# Swapping side chains on a nanobody against KhpA

The target was the RNA-binding protein KhpA: MLEEALEHLVKGIVDNPDDVQVASRNLRRGRVLEVRVHPDDLGKVIGRNGRTARALRTVVGAIGGRGVRVDLVDVDHVR

The starting nanobody was: QVQLQESGGGLVQAGGSLRVSCAASGRISDTYAMAWFRQAPGKEREFLAAMLDEYMALYGDSVRGRFTISRDYAKNSVDLQLDGLRPEDTAVYYCAAIRLSTDVRSPENAKYWGQGTQVTVSS

The predicted pose of the binder on its target:
């Protein structure tokens, strides 16, 4: 549910939507959503001055509750 | 001016853990990401992780699952927990402040650097 919502939002932002993966992990300090994207799309997900990333986290917090963390992962360099 | 100071490096056996910390001597605007890089002898600085927000971080794929970045606002520090250390993790670990308007994975975009802390992992 939350993973699917975040995945949908991120796919709408990036140039390589087929590389987007979202997974949820439950840690002692709370839930973490791990977002994997194509390396060339990290700038789009972060946005100028981090504004896009913060908006995504705000949406995640509204749906999943405060303290849900979002980790972005640079999956690979093509080379 | 802002000065960054790393601490917590040292010698550890393979499979061990260390926590490195980065303290700032002044206020750093929330338009900056605090990031960790490392540099092994003869290599360029490698991006490890950045704090984008209190609850949001970016990790390089090579360290995903082994290193955890966190912020301590009370100490005005950004820490990197290093777990599952291997001899190839031996390097000088550097803290940096990089504007979020730039590619935070690129060391050339850093405005402030610490002097580094040595981490040595023995086999």
């Amino acid at each position: 549910m939350l993973e699917e919502a975040l995945e949908h939002l991120v796919k709408g932002i990036v140039d390589n939507p087929d590389d987007v993966q979202v997974a949820s992990r439950n840690l002692r300090r709370g839930r973490v959503l791990e977002v994997r994207v194509h390396p060339d799309d990290l700038g789009k997900v972060i946005g100028r001055n981090g504004r896009t990333a913060r908006a995504l986290r705000t949406v995640v917090g509204a749906i999943g509750g405060r303290g849900v963390r979002v980790d972005l992962v640079d999956v690979d360099h093509v080379r | 001016q802002v000065q960054l100071q790393e601490s917590g490096g040292g010698l550890v056996q393979a499979g061990g853990s260390l926590r490195v910390s980065c303290a700032a001597s002044g206020r750093i605007s929330d338009t900056y990401a605090m990031a960790w890089f490392r540099q092994a002898p003869g290599k360029e600085r490698e991006f490890l992780a950045a704090m984008l927000d209190e609850y949001m971080a970016l990790y390089g794929d090579s360290v995903r699952g082994r290193f955890t970045i966190s912020r301590d606002y009370a100490k005005n520090s950004v820490d990197l927990q290093l777990d599952g250390l291997r001899p190839e993790d031996t390097a000088v670990y550097y803290c940096a402040a990089i504007r979020l308007s730039t590619d935070v994975r690129s060391p050339e975009n850093a405005k402030y650097w610490g002097q580094g802390t040595q981490v040595t992992v023995s086999s």

Residues are numbered sequentially along each chain, not by an antibody scheme. All structures and binding effects here came from computation rather than experiment.

The nanobody's CDR2 lay along a target strand, with Y55, A57 and Y59 hydrogen-bonding to the backbone of target V70, L72 and D74. Beside them, the binder's L52, M56 and L58 covered a hydrophobic patch including target L42, I46 and L72. From CDR3, L100 touched target N49, and R105 formed a salt bridge with target D74.

Each mutant was built from and compared with the reference, the best design so far. Swapped positions always belong to the binder.

## 1. L58V and Y59L

In CDR2, L58 rested on target L42 and L72, while Y59 touched target D71 and bonded to the backbone of L72 and D74. Shrinking both gave a predicted gain, and this mutant became the reference.

V58 kept both contacts. L59 lost the D74 bond but reached target V73, and framework I69 gained a hydrogen bond to target R69. Leucine may suit the greasy V73, though neither swap was tested alone.

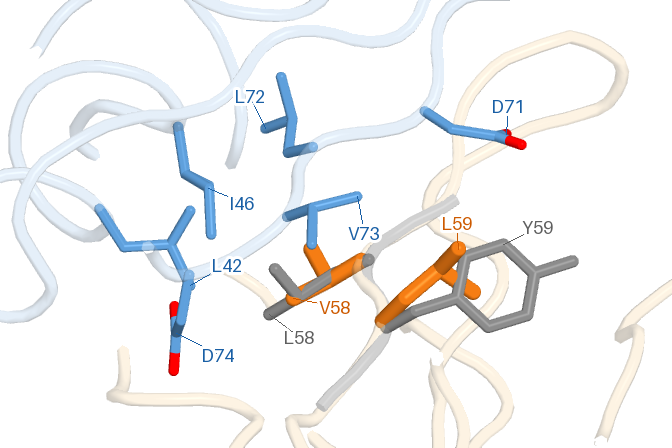
L58V and Y59L near target L42, L72 and V73, with old side chains gray, new ones orange and target residues blue. Only one of the repeated predictions is pictured each time, with dashes for its possible hydrogen bonds; only those that persist from model to model count as bonds in the text.

## 2. Y55V and L59P

Y55 leaned on target R57 and G67, and L59 bonded to the backbone of target L72. The mutant was inferior by the score.

V55 still touched target R57, but P59 lost the L72 bond. Proline has no amide hydrogen to donate, so it probably weakened the strand pairing.

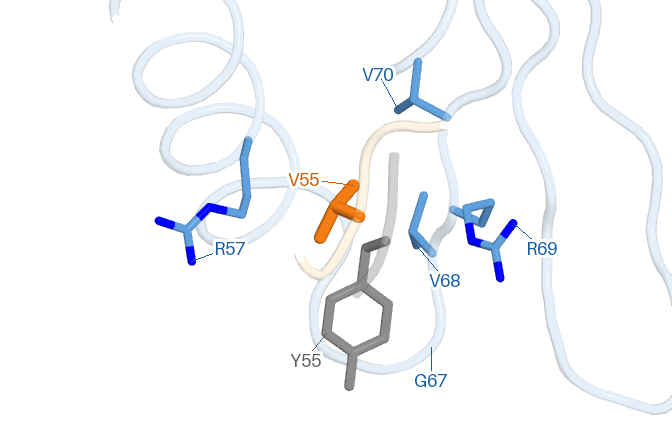
Y55V beside target R57, G67 and V70.

## 3. V58R and V104Y

V58 sat against target L42 and L72, while V104 in CDR3 only grazed target I46. Enlarging both brought a large predicted loss.

No reliable binding arrangement emerged. A charge in the hydrophobic patch is a plausible cause, as is crowding by the tyrosine.

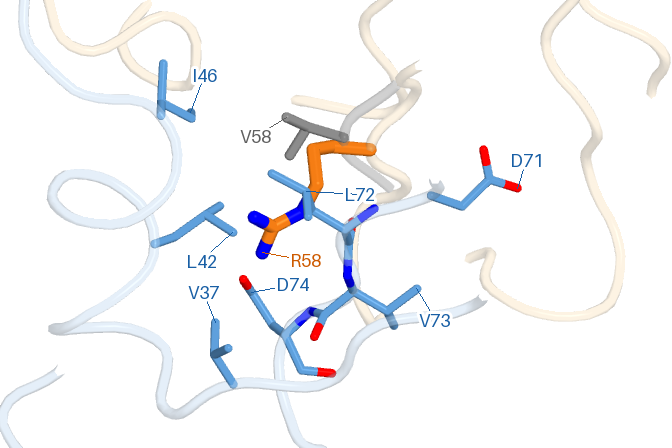
V58R laid onto the earlier design's pose, near target L42, I46 and L72.

## 4. L52M and D53K

In CDR2, L52 touched target I46, and D53 formed a salt bridge with target R57. The result was a predicted loss.

M52 kept its contact, whereas K53 found no lasting partner. Reversing a charge that had complemented the target's arginine seems the likelier cause.

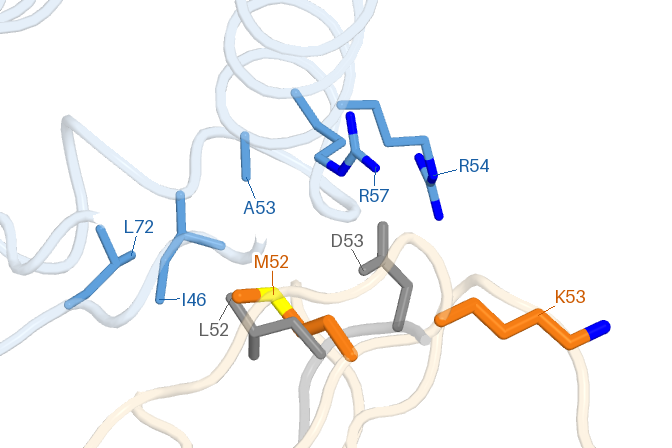
L52M and D53K near target I46 and R57.

## 5. Y55L and V58L

Y55 lay against target R57 and G67, and V58 against target L42 and L72. With leucine at both positions, the mutant was superior by the score and became the reference.

Both leucines kept the same partners, so the contacts do not explain the gain. They do suggest that position 55 needed no aromatic ring.

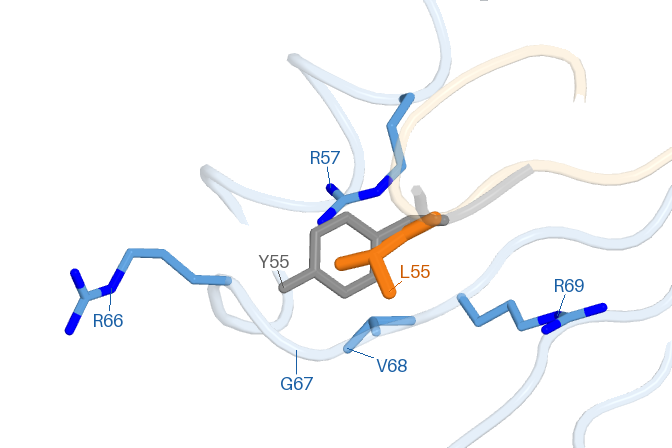
Y55L beside target R57 and G67.

## 6. T102P

T102 in CDR3 had no persistent contact with the target. This single swap produced a predicted gain and was carried forward.

P102 settled against target G43 and G47, and the binder's L100 gained a backbone hydrogen bond with target N49, although two CDR2 contacts faded. Glycines leave room for a ring to approach closely, and proline may also have stiffened the loop in a useful shape.

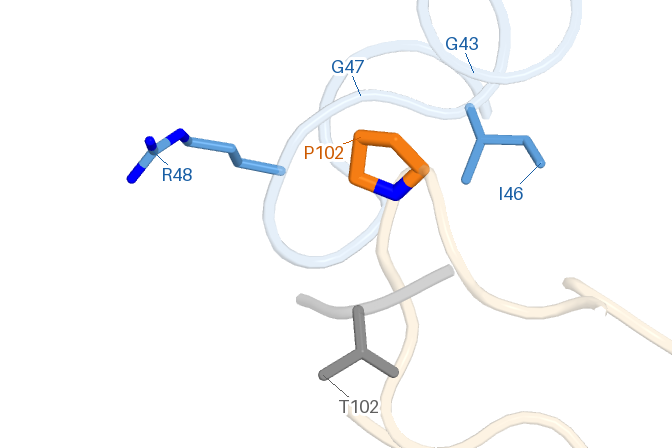
T102P near target G43 and G47, with the old binder laid onto the new pose.

## 7. L52I and R105Y

L52 now only brushed target I46 and A53, while R105 touched target L42 and paired with target D74. This mutant proved inferior by the score.

I52 rested on target A53. Y105 kept the L42 contact but could not form the salt bridge, which probably outweighed anything isoleucine added.

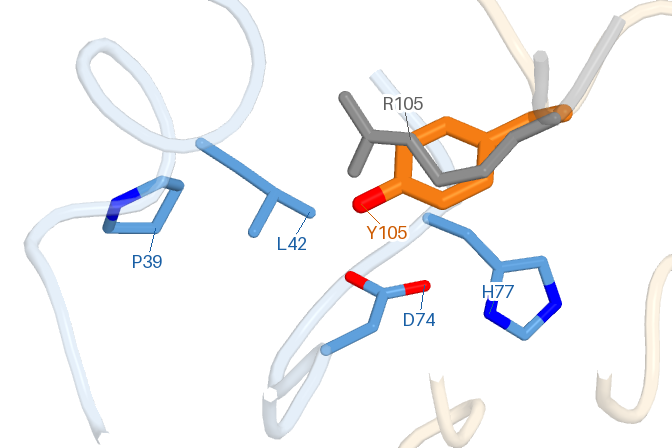
R105Y near target L42 and D74.

## 8. L55N and P102T

L55 contacted target R57 and G67, and P102 covered target G43 and G47. Together the swaps gave a predicted loss.

N55 retained only its backbone bond with target V70. T102 lost the glycine contacts, and the binder's L100 lost its bond with target N49. Undoing the proline likely accounts for some of the loss, leaving asparagine's share uncertain.

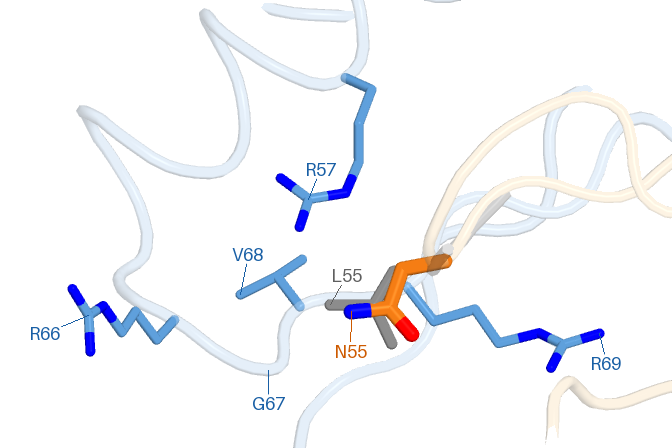
L55N near target R57 and G67.

## 9. M56T and L58V

M56 touched target A53 and V70, and L58 touched target L42 and L72. The smaller pair was superior by the score and became the reference.

T56 hydrogen-bonded to target R57 while touching V70 and L72, and the backbone of the binder's L55 also bonded to R57. V58 now met target I46 and L72. Threonine, with a hydroxyl and a methyl, plausibly suits this border between charged and greasy surface, though its effect was not isolated.

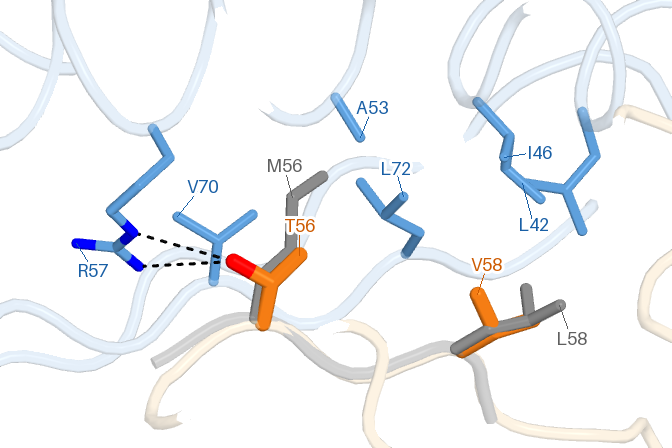
M56T and L58V near target I46, R57, V70 and L72.

## 10. L55R and S101R

L55 lay against target G67 and R69 and bonded through its backbone to target R57 and V70. S101 in CDR3 skimmed target I46, G47 and N49. The predicted loss from two arginines was large.

R55 sat close to target R57, and R101 close to target R48, suggesting repulsion at both sites. The binder's T56 also lost its R57 bond and V70 contact.

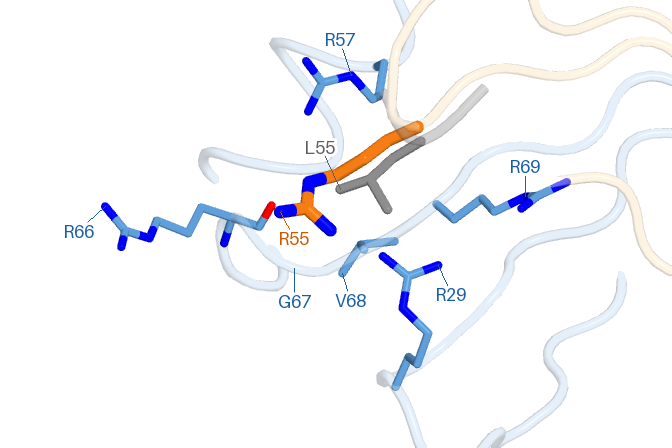
L55R among target R57, R66 and R69.

## 11. L55R and E108S

The same swap of L55, beside target G67 and R69, was paired with one at E108, a CDR3 residue with no stable target contact. The mutant came out inferior by the score.

R55 bonded to the backbone of target R66, while S108 stayed unengaged. The binder's D53 gained a salt bridge with target R57, but T56 again lost its hold on R57 and V70, implicating the new arginine.

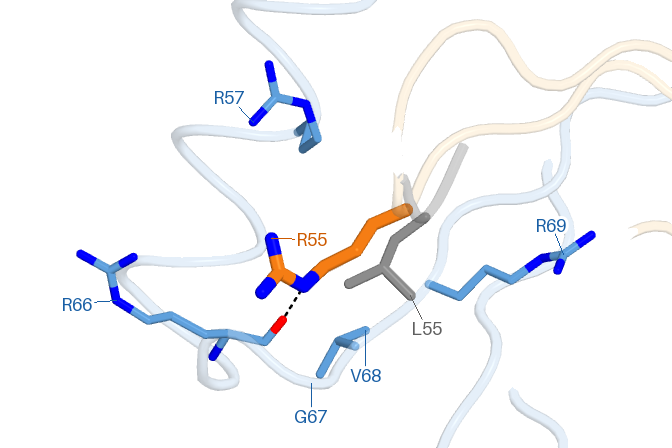
L55R near target R66 and G67.

## 12. T31S and L55R

T31 in CDR1 made no lasting target contact, whereas L55 still adjoined target G67 and R69. A predicted loss followed.

S31 touched nothing steadily, and R55 again bonded to the backbone of target R66. The binder's T56 lost contact with target V70, as in both earlier L55R mutants, so arginine here probably disturbed its neighbor.

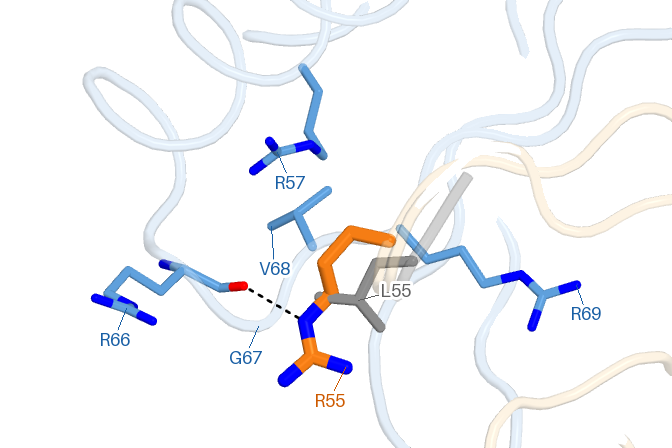
L55R beside target R57, R66 and G67.

## 13. L55F and A57Q

L55 bonded to target R57 and V70, and A57 paired with the backbone of target V70 and L72. The mutant was far inferior by the score.

The strand pairing survived, but hydrogen bonds from the binder's L55 and T56 to target R57, and from I69 to target R69, disappeared. Added bulk may have shifted the fit. Since tyrosine had been accommodated at 55, the ring alone cannot safely be blamed.

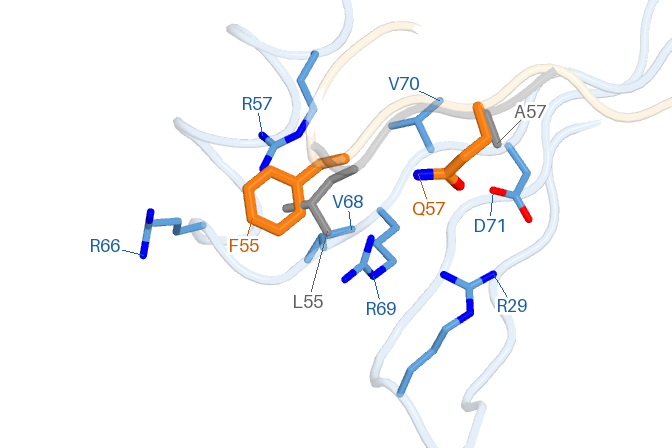
L55F and A57Q near target R57, R69, V70 and D71.

## 14. S106R

S106 in CDR3 had no steady partner on the target. Predicted binding was essentially unchanged, and the reference stayed.

R106 found no partner either, so its charge was presumably too distant to matter.

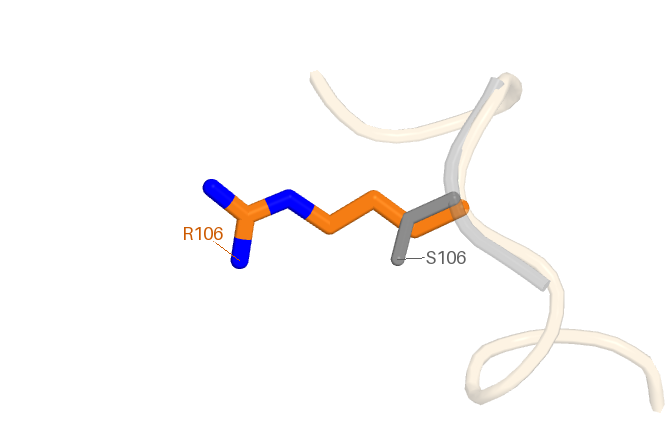
S106R, with no target residue close enough to be drawn.

## 15. D30P and L55P

D30 in CDR1 lightly touched target R54, and L55 bonded to the backbone of target V70. The two prolines caused a large predicted loss.

The complex could no longer be modelled with confidence. Proline at 55 may have distorted the paired strand, but the CDR1 swap could also have contributed.

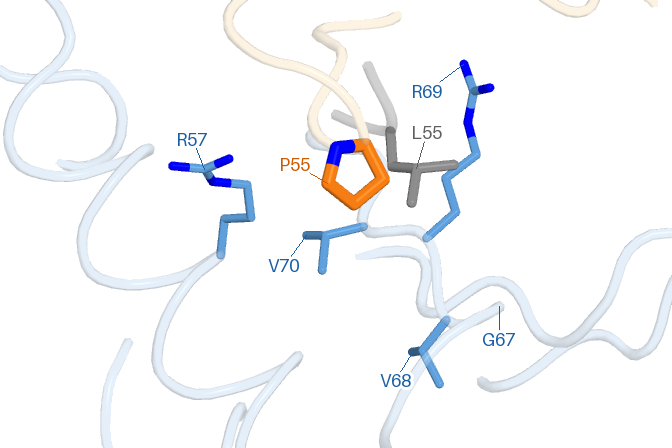
L55P near target R57 and V70.

## 16. L52I and L59D

L52 grazed target I46, A53 and L72, while L59 rested on target D71 and V73. By the score, this mutant was much inferior.

I52 scarcely reached target A53. D59 kept the backbone bond with target L72 but lost the V73 contact and placed a negative charge beside target D71, a likely source of repulsion. The binder's L55 and T56 also lost their bonds to target R57.

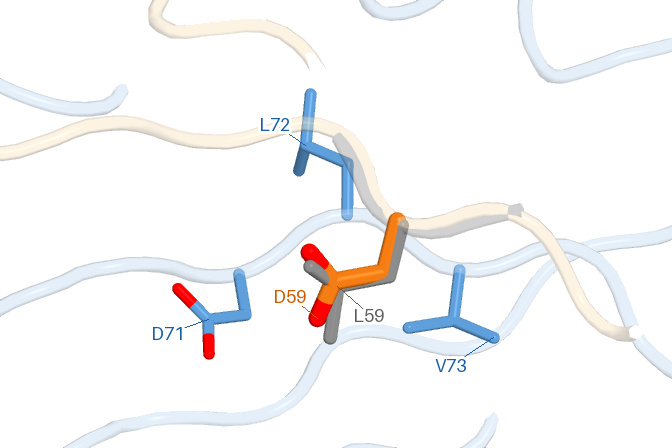
L59D beside target D71, L72 and V73.

## What the predictions favor against KhpA

The best design was mutant 9, carrying Y55L, M56T, L58V, Y59L and T102P relative to the start: QVQLQESGGGLVQAGGSLRVSCAASGRISDTYAMAWFRQAPGKEREFLAAMLDELTAVLGDSVRGRFTISRDYAKNSVDLQLDGLRPEDTAVYYCAAIRLSPDVRSPENAKYWGQGTQVTVSS

It was far superior to the starting nanobody by the score, and its interface was predicted with confidence.

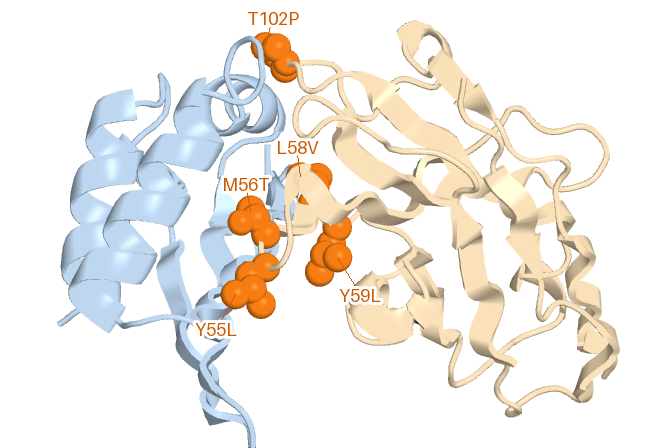
The whole final complex, with the target pale blue, the binder pale orange and side chains that differ from the start as orange spheres.

The predictions favor a CDR2 strand, binder positions 55 to 59, paired with the backbone at target V70 and L72 and carrying modest side chains. Leucine suited 55, threonine at 56 bridged target R57 and the hydrophobic patch, and alanine served at 57. Position 58 took either valine or leucine over target L72, and leucine at 59 covered target V73.

In CDR3, they favor proline at 102 against target G43 and G47, the only gain traced to a single swap. The modelled interface also drew on L100 at target N49, V104 at target I46 and the R105 salt bridge with target D74.

Most warnings come from paired swaps and are less certain. The predictions disfavor proline within the paired strand, charge in the hydrophobic patch, added bulk at 55 and 57 together, and loss of the R105 salt bridge. They also argue against positive charge at binder positions 53, 55 or 101, near the target's arginines, and negative charge at 59, beside target D71.